# Reading an antibody interface on ClpS, one swap at a time

ClpS is an adapter that delivers proteins to the ATP-dependent Clp protease. Our target comes from a Deltaproteobacteria bacterium, and the binder is an antibody Fv.

Target sequence: MQMASGGKKDNNRRDGERKEGIGVLEREKVNTKRPKLYRVILHNDDYTTQEFVTHVLVLFFHKSPTEAAHLMLQAHMTGIATIGVYTKDIAESKVNKVMDYARENEHPLLLSMEPDE

Starting binder: VH: DVQLQESGPSLVKPSQTLSLTCSVTGDSVRNNNWSWIRKFPGNRLEYMGFVLRNGDTRYNPSLKSRISITRDTSKNQYYLDLNSVTTEDTATYYCANHGGRYWGQGTLVTVSA VL: DIVLTQSPATLSVTPGNSVSLSCRASQSVSSGLHWYQQKSHESPRLLIKYATISVSGIPSRFSGSGSGTDFTLSINSVETEDFGMYFCQQLFLLPWTFGGGTKLEIK

Predicted complex (target, then binder):
């Protein structure tokens, strides 16, 4: 039952005849499986050191030291910074891990999530 | 040492705009993210939104385009505007910093014809 | 939105006894949970931030525990000024939400 067609084909560059199997829901109508995305938000606070913030961004979000410093300064100057955009499960896992890590190191660092709409 | 004080009308008619002011002393409004929270009859609290240090905002989706939070750094104040109110907007309105350490005393606003 | 369910809705206690108030989240909020006290005709007062961290100036008889979905506020040797409402708030997922409250009253 799936099907589609190639046509509307369009494609999005994917072939219309592919044997479906796992990718049955792909494209459009059939590309209906785009996951909803969430922004992970770094909040400014008065107690977490700038060094710890940049450390967390490098360690858990794989930012370069330069990009981590930029995000830390953005949060300081504007009140928040968007660290990245992820599927819901990945964002929740990263926020959980980082928040647990911060508390183990006695920092009141706040991360939160919001829909990326 | 930081103190917040709400001011504004206690009675607003349906379909009007509810406008409140929060006056901040002991800190500059530029130095924090500032929020509005309301408490309905029956003790239900709702986080309405906050304004960031750079003036940008985040709003509770339940309030959609009815809410506006703004600030005036020269007066050291920030504001709530809530458009098109109904009796369901009757509540005590609080200003607070977004971290919850500092709260105003709250002001009861009744929406009634 | 994340729903926070506080129980019991009302807790009657004789001063001097200890109590525990529960907050349960509909999904994990990690340690992103605050506890507030609100007495009649007052604004909320932050007691515990981030589930377990005591706020300066709050009596040591208040303590918080928990992570994930189940959180507890403990009050050792309740005093008469402790009666009032207690709310939890999650700060993990916007929009931030509050629990429905627990009323602590004299038995």
């Amino acid at each position: 039952m799936q099907m589609a067609s190639g046509g509307k084909k369009d494609n999005n560059r994917r072939d219309g005849e592919r044997k479906e199997g796992i990718g049955v829901l792909e494209r459009e109508k059939v590309n209906t499986k785009r996951p909803k995305l969430y922004r992970v938000i770094l909040h400014n606070d008065d107690y977490t050191t700038q060094e710890f913030v940049t450390h967390v961004l490098v360690l858990f979000f794989h930012k370069s030291p330069t990009e981590a410093a930029h995000l830390m300064l953005q949060a300081h100057m504007t009140g928040i910074a968007t660290i990245g955009v992820y599927t819901k499960d990945i964002a929740e896992s990263k926020v959980n891990k980082v928040m647990d890590y911060a508390r183990e190191n006695e920092h009141p660092l706040l991360l939160s999530m919001e829909p990326d709409e | 040492d930081v103190q917040l004080q709400e001011s504004g009308p206690s009675l607003v008619k349906p379909s009007q705009t509810l406008s409140l002011t929060c006056s901040v002393t002991g800190d500059s409004v530029r130095n924090n993210n500032w929020s509005w929270i309301r408490k309905f009859p029956g003790n239900r609290l709702e986080y309405m939104g906050f304004v960031l240090r750079n003036g940008d905002t985040r709003y509770n989706p339940s309030l959609k385009s009815r809410i506006s939070i703004t600030r005036d750094t020269s007066k050291n104040q920030y504001y709530l505007d809530l458009n098109s109110v109904t009796t369901e907007d009757t509540a005590t309105y609080y200003c607070a910093n977004h971290g919850g350490r500092y709260w105003g005393q709250g002001t009861l606003v009744t929406v009634s014809a | 939105d994340i729903v926070l369910t506080q129980s019991p809705a009302t807790l009657s206690v004789t001063p001097g006894n200890s109590v525990s108030l529960s907050c349960r989240a509909s999904q994990s909020v990690s340690s992103g949970l605050h506890w507030y006290q609100q007495k009649s005709h007052e604004s909320p007062r932050l007691l515990i931030k981030y589930a377990t961290i005591s706020v300066s100036g709050i009596p040591s008889r208040f303590s918080g525990s928990g992570s994930g979905t189940d959180f507890t506020l403990s009050i050792n040797s309740v005093e008469t000024e402790d009666f009032g409402m207690y709310f939890c708030q999650q700060l993990f997922l916007l929009p931030w939400t509050f629990g429905g409250g627990t009323k602590l009253e004299i038995k």

The site spans a helix end and turn at H76 to I80, a helix face from E92 to R103, and a loop and strand from P108 to E114, with Y38 and H43 alongside. Target residues carry no prefix, while H: and L: mark the binder's heavy and light chains, each numbered sequentially.

Every structure and every effect of a swap described here is computed, not measured. Each mutant is compared with the parent, the best design so far.

## 1. H:N54H

The first swap is N to H at position H:54, in CDR-H2. The asparagine rests on T78, and their backbones share a hydrogen bond. In the model, the swap appears to impair binding. No reliable pose emerges, but a ring may be awkward against this turn.

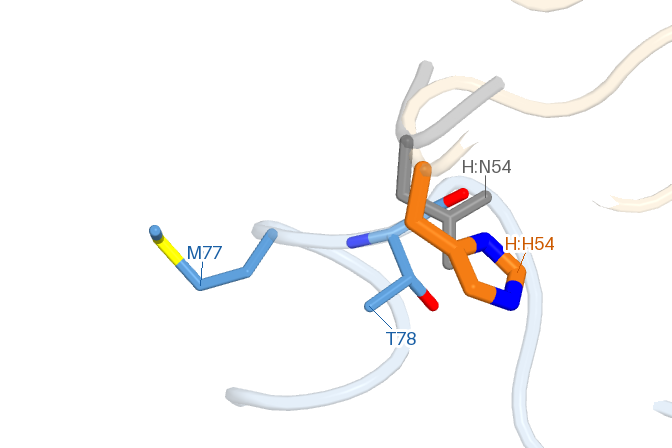
H:N54H beside M77 and T78, with the old side chain gray, the new one orange and target residues blue. Throughout, dashed lines are the polar contacts of just the one model drawn; only those that persist from model to model count as bonds in the text.

## 2. L:S31T

The swap is S to T at position L:31, a CDR-L1 serine that hydrogen-bonds to R103. This mutant is predicted to underperform the parent. Its placement is uncertain, and since threonine keeps the hydroxyl, the loss has no obvious explanation.

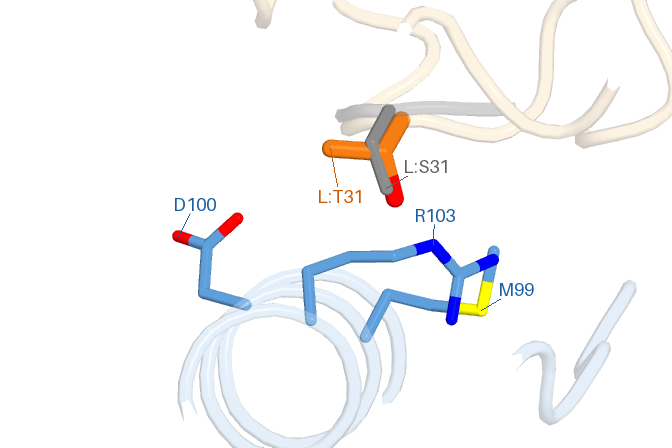
L:S31T with M99, D100 and R103.

## 3. L:S30R

Next door is S to R at position L:30, where serine sits against N96. The predicted grip loosens sharply. The model cannot place the mutant with confidence; a long side chain probably lacks room so near the helix.

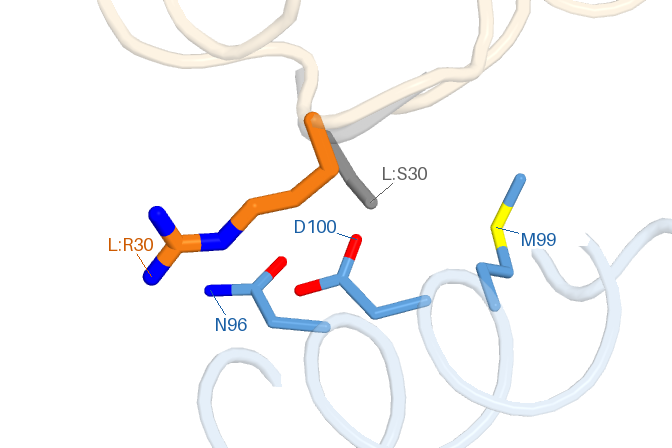
L:S30R with N96, M99 and D100.

## 4. H:N54D

We return to the asparagine on T78 with N to D at position H:54. The binder is expected to suffer a large loss in affinity, and no dependable pose is found. Aspartate has nearly the same shape, so the likely trouble is its negative charge or the missing amide hydrogen-bond donor.

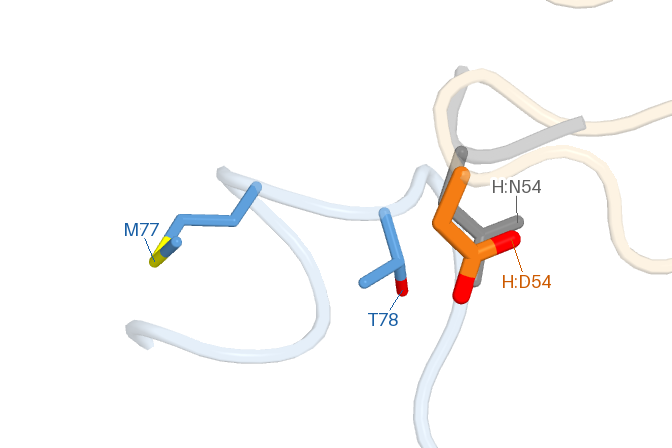
H:N54D with M77 and T78.

## 5. H:R58Y

Here the swap is R to Y at position H:58. The arginine lies against E114 and forms a salt bridge with it. Predicted affinity decreases steeply. The new contacts are unclear, but neutral tyrosine cannot replace a charge pair, which is the probable cost.

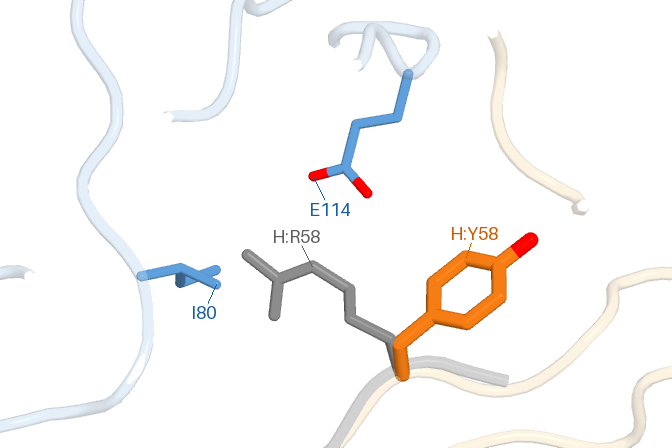
H:R58Y overlaid on the parent's pose, with I80 and E114.

## 6. L:L93N

In CDR-L3, the swap is L to N at position L:93. Leucine nestles against Y38 and M113. As modeled, the change badly impairs binding and leaves the pose unresolved. Asparagine is similar in size but polar, suggesting that this aromatic and methionine patch needs a greasy partner.

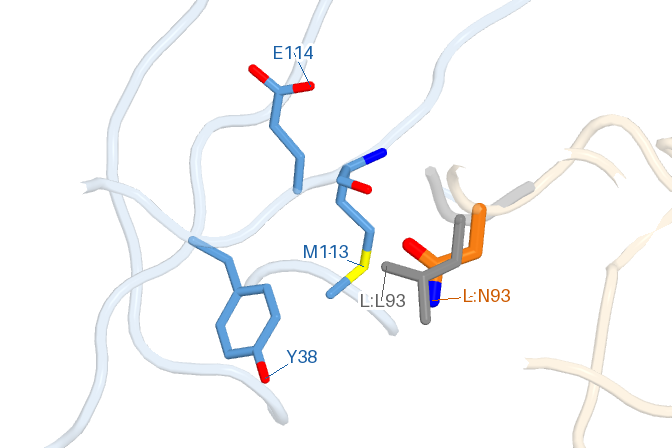
L:L93N with Y38, M113 and E114.

## 7. L:W96H

This mutant carries W to H at position L:96, where tryptophan covers H43 and L110. It falls far short of the parent in the prediction. There is no trustworthy structure to inspect, though a smaller, more polar ring would plausibly cover that surface poorly.

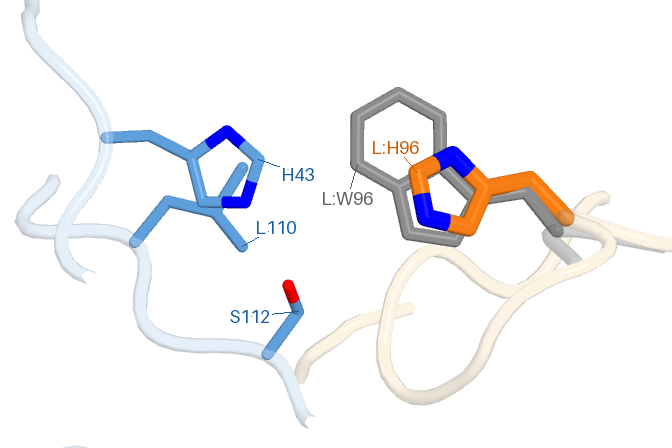
L:W96H overlaid on the parent's pose, with H43, L110 and S112.

## 8. L:S30Y

The serine against N96 changes again, with S to Y at position L:30. The modeled grip becomes much looser, and the pose is unreliable. Tyrosine and arginine have little in common besides bulk, so limited space is the simplest reading.

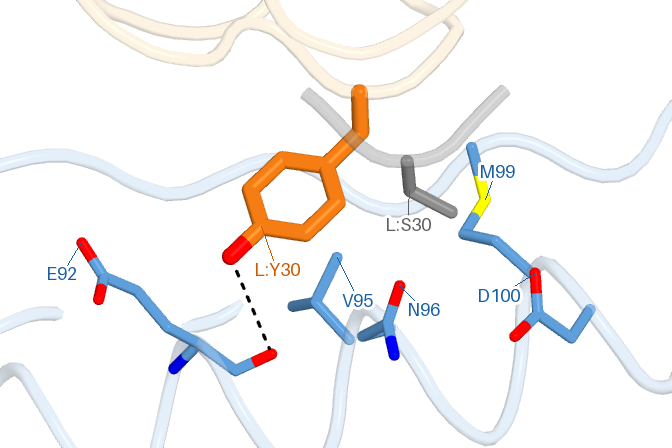
L:S30Y with E92, V95, N96, M99 and D100.

## 9. H:R53S

Next is R to S at position H:53. The arginine hydrogen-bonds to the H76 backbone, lies over T78 and G79, and shares a backbone hydrogen bond with T78. A large loss in affinity is predicted, with no convincing pose. Serine is probably too short to reach H76, and it lacks the positive charge that often suits the exposed carbonyls at a helix end.

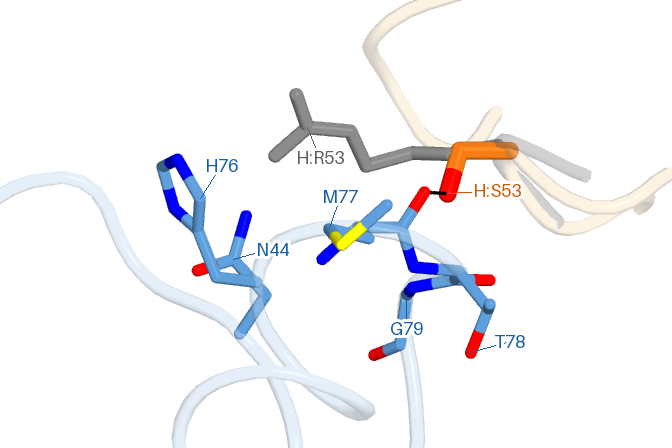
H:R53S with H76, M77, T78 and G79.

## 10. H:L52D

The swap is L to D at position H:52, a leucine in contact with I80. Computed affinity decreases. The mutant's position is uncertain, but putting a carboxylate against isoleucine would trade a hydrophobic contact for a poorly solvated charge.

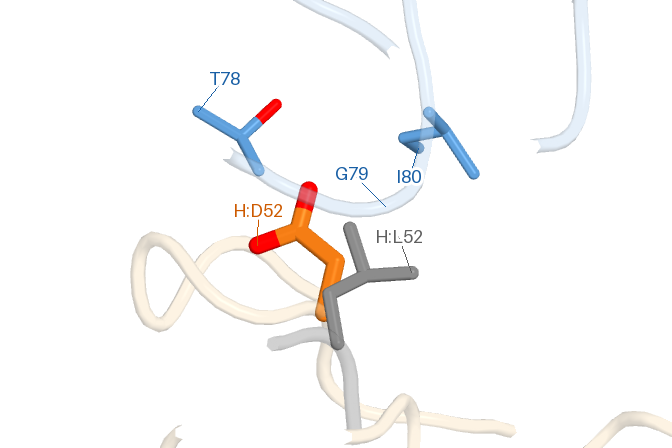
H:L52D with T78, G79 and I80.

## 11. H:N33V

In CDR-H1, the swap is N to V at position H:33. The asparagine hydrogen-bonds to the backbone of G79. In the model, this greatly enhances binding, and the mutant becomes the parent.

Valine only grazes T78 and G79. Other contacts disappear too: H:R53 leaves G79, H:N54 loses its backbone bond to T78, and H:R58 no longer packs against E114. The contacts do not explain the gain. Perhaps valine steadies the loop, or is cheaper to shield from water than an amide.

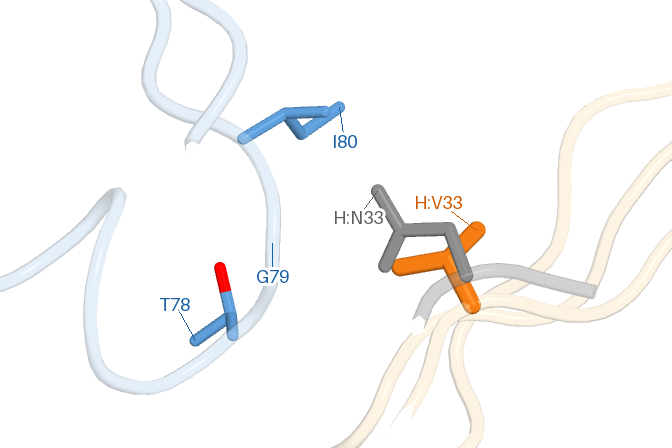
H:N33V with T78, G79 and I80.

## 12. L:S31T

S to T at position L:31 returns on the new parent, whose serine just brushes M99 and R103. The mutant is predicted to perform about like the parent, so serine stays. Threonine hydrogen-bonds to R103 without evident benefit. The same swap hurt earlier, which suggests that its effect depends on the rest of the binder.

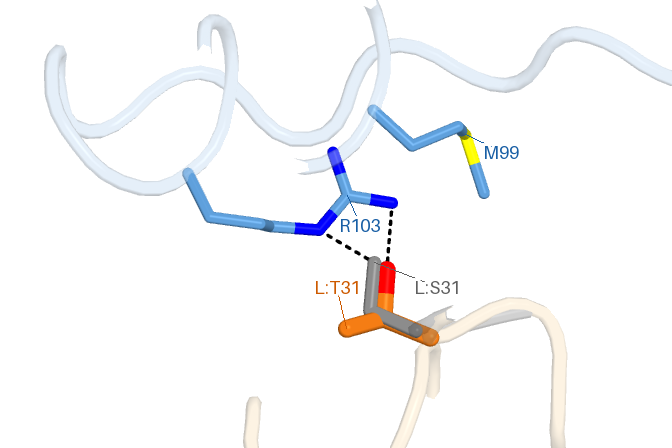
L:S31T with M99 and R103.

## 13. H:L52F

Now comes L to F at position H:52, the leucine on I80. The predicted grip loosens. Phenylalanine still meets I80, and H:R58 packs against E114 again. Taken with the aspartate result, this suggests that I80 prefers a partner both hydrophobic and modest in size.

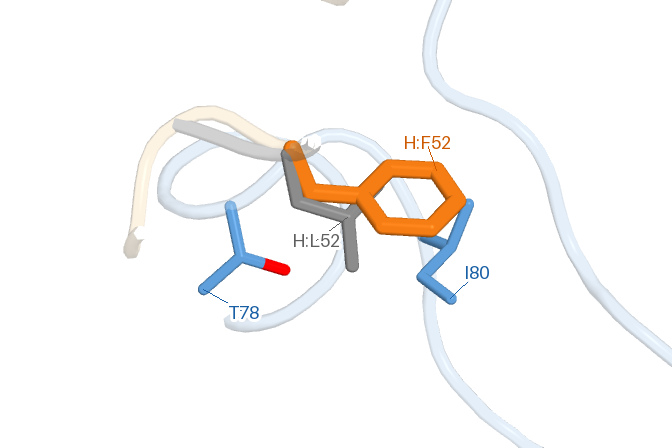
H:L52F with T78 and I80.

## 14. H:R53H

The swap is R to H at position H:53. In this parent, arginine bonds to the H76 and T78 backbones and lies along M77 and T78. The binder is expected to lose affinity.

Histidine keeps the T78 bond and the packing, but bonds to the M77 backbone in place of H76. Both it and H:V33 now press on G79. These additions apparently cannot make up for a shorter reach and a mostly neutral side chain.

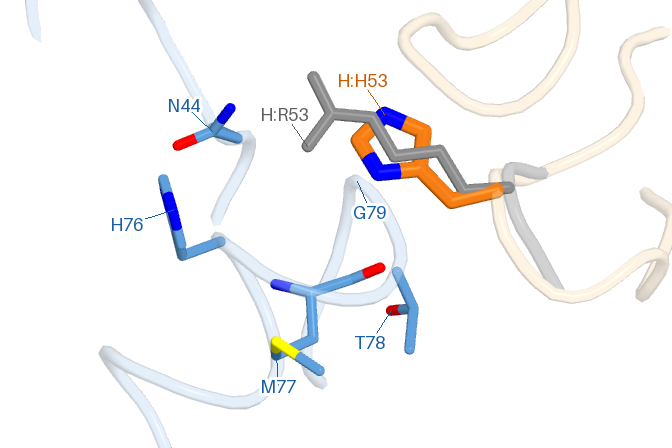
H:R53H with H76, M77, T78 and G79.

## 15. H:R53K

The same arginine, reaching over M77 and T78 to H76, is changed by R to K at position H:53. Predicted affinity increases, and this mutant becomes the parent.

Lysine keeps both hydrogen bonds and the same packing, so the contacts do not show why it does better. It shares arginine's length and charge, which serine and histidine lack, and its smaller tip may fit the helix end more easily.

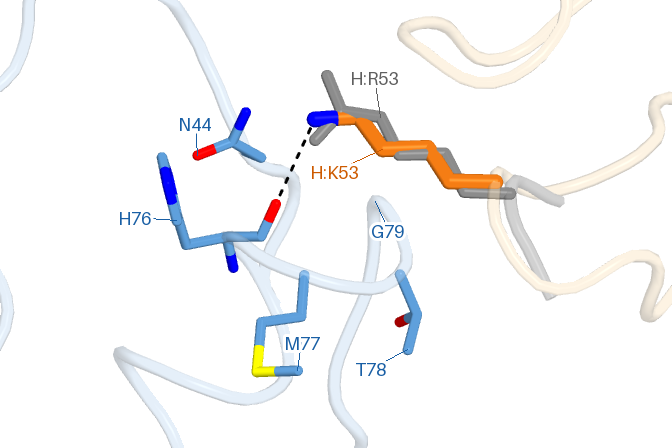
H:R53K with H76, M77, T78 and G79.

## 16. L:G32A

In CDR-L1, the swap is G to A at position L:32. Glycine makes only faint contact with M99. The change appears to enhance modeled binding and is carried forward. Alanine lightly touches both M99 and L110. Its methyl may fill a small hydrophobic gap, or it may stiffen the loop.

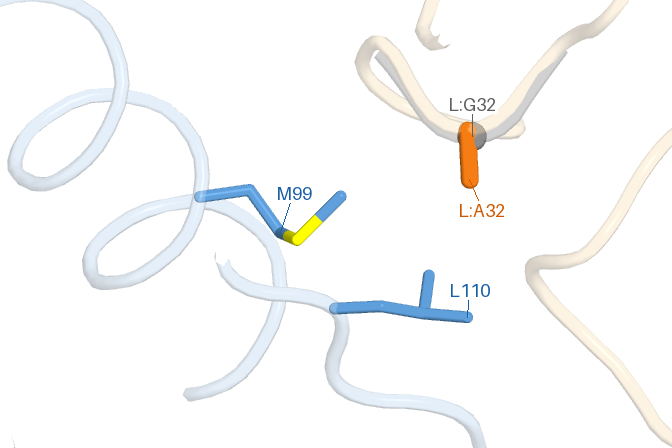
L:G32A with M99 and L110.

## 17. L:Y50R

In CDR-L2, the swap is Y to R at position L:50. Tyrosine lies across R103, P108 and L110. This mutant is predicted to do far worse than the parent.

The binder shifts. Arginine contacts M99, P108, L109 and L110 and hydrogen-bonds to the H107 and L109 backbones. L:I53 gains contact with P108, while L:L91 loses its backbone bond to S112. The new bonds probably cannot repay the loss of a flat ring and the disturbance to CDR-L3, and a positive charge near R103 may add to the cost.

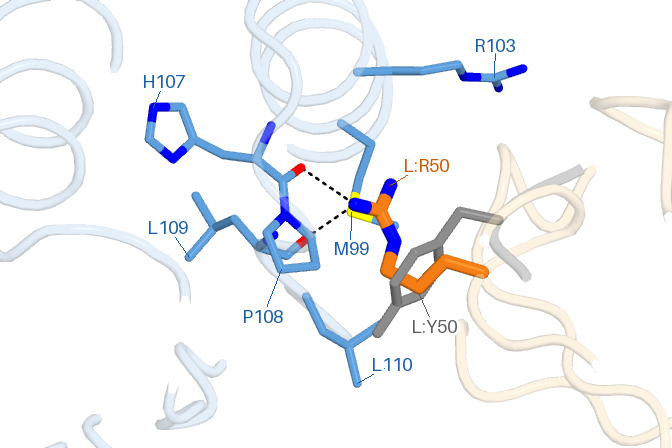
L:Y50R with M99, R103, H107, P108, L109 and L110.

## The resulting design

The best design is mutant 16, which carries H:N33V, H:R53K and L:G32A. It is predicted to bind far better than the starting antibody, and its interface is modeled with confidence.

Final binder: VH: DVQLQESGPSLVKPSQTLSLTCSVTGDSVRNNVWSWIRKFPGNRLEYMGFVLKNGDTRYNPSLKSRISITRDTSKNQYYLDLNSVTTEDTATYYCANHGGRYWGQGTLVTVSA VL: DIVLTQSPATLSVTPGNSVSLSCRASQSVSSALHWYQQKSHESPRLLIKYATISVSGIPSRFSGSGSGTDFTLSINSVETEDFGMYFCQQLFLLPWTFGGGTKLEIK

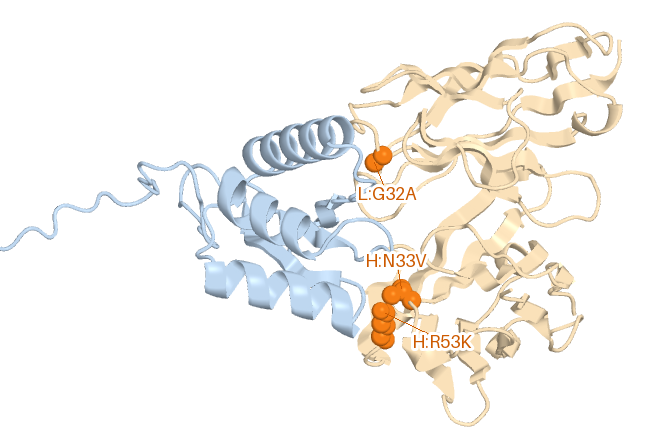
The whole final complex, with the target pale blue, the binder pale orange and the changed side chains as orange spheres.

## What ClpS wants from a binder

On the light chain, the predictions favor hydrophobic coverage: leucine at L:93 against Y38 and M113, tryptophan at L:96 on H43, and tyrosine at L:50 across R103, P108 and L110. L:F92 and L:L94 also bond to the M113 backbone, and L:L91 to S112, though these positions go untested. Along the helix face, small residues are favored: serine at L:30 by N96, serine at L:31 by R103 (threonine is at best equal), and alanine at L:32.

On the heavy chain, the predictions favor valine at H:33, leucine at H:52 against I80, and asparagine at H:54 on T78. H:53 suits a long, positive side chain that reaches the H76 backbone, with lysine ahead of arginine. Arginine at H:58 supplies the salt bridge to E114, despite lying near the like-charged R39.

The predictions argue against bulk at L:30, a ring or acid at H:52 or H:54, short side chains at H:53, and giving up the E114 salt bridge. They also discourage polar or charged replacements at L:50, L:93 and L:96. Extra contacts alone are a poor guide here, since the largest predicted gain comes with the loss of hydrogen bonds.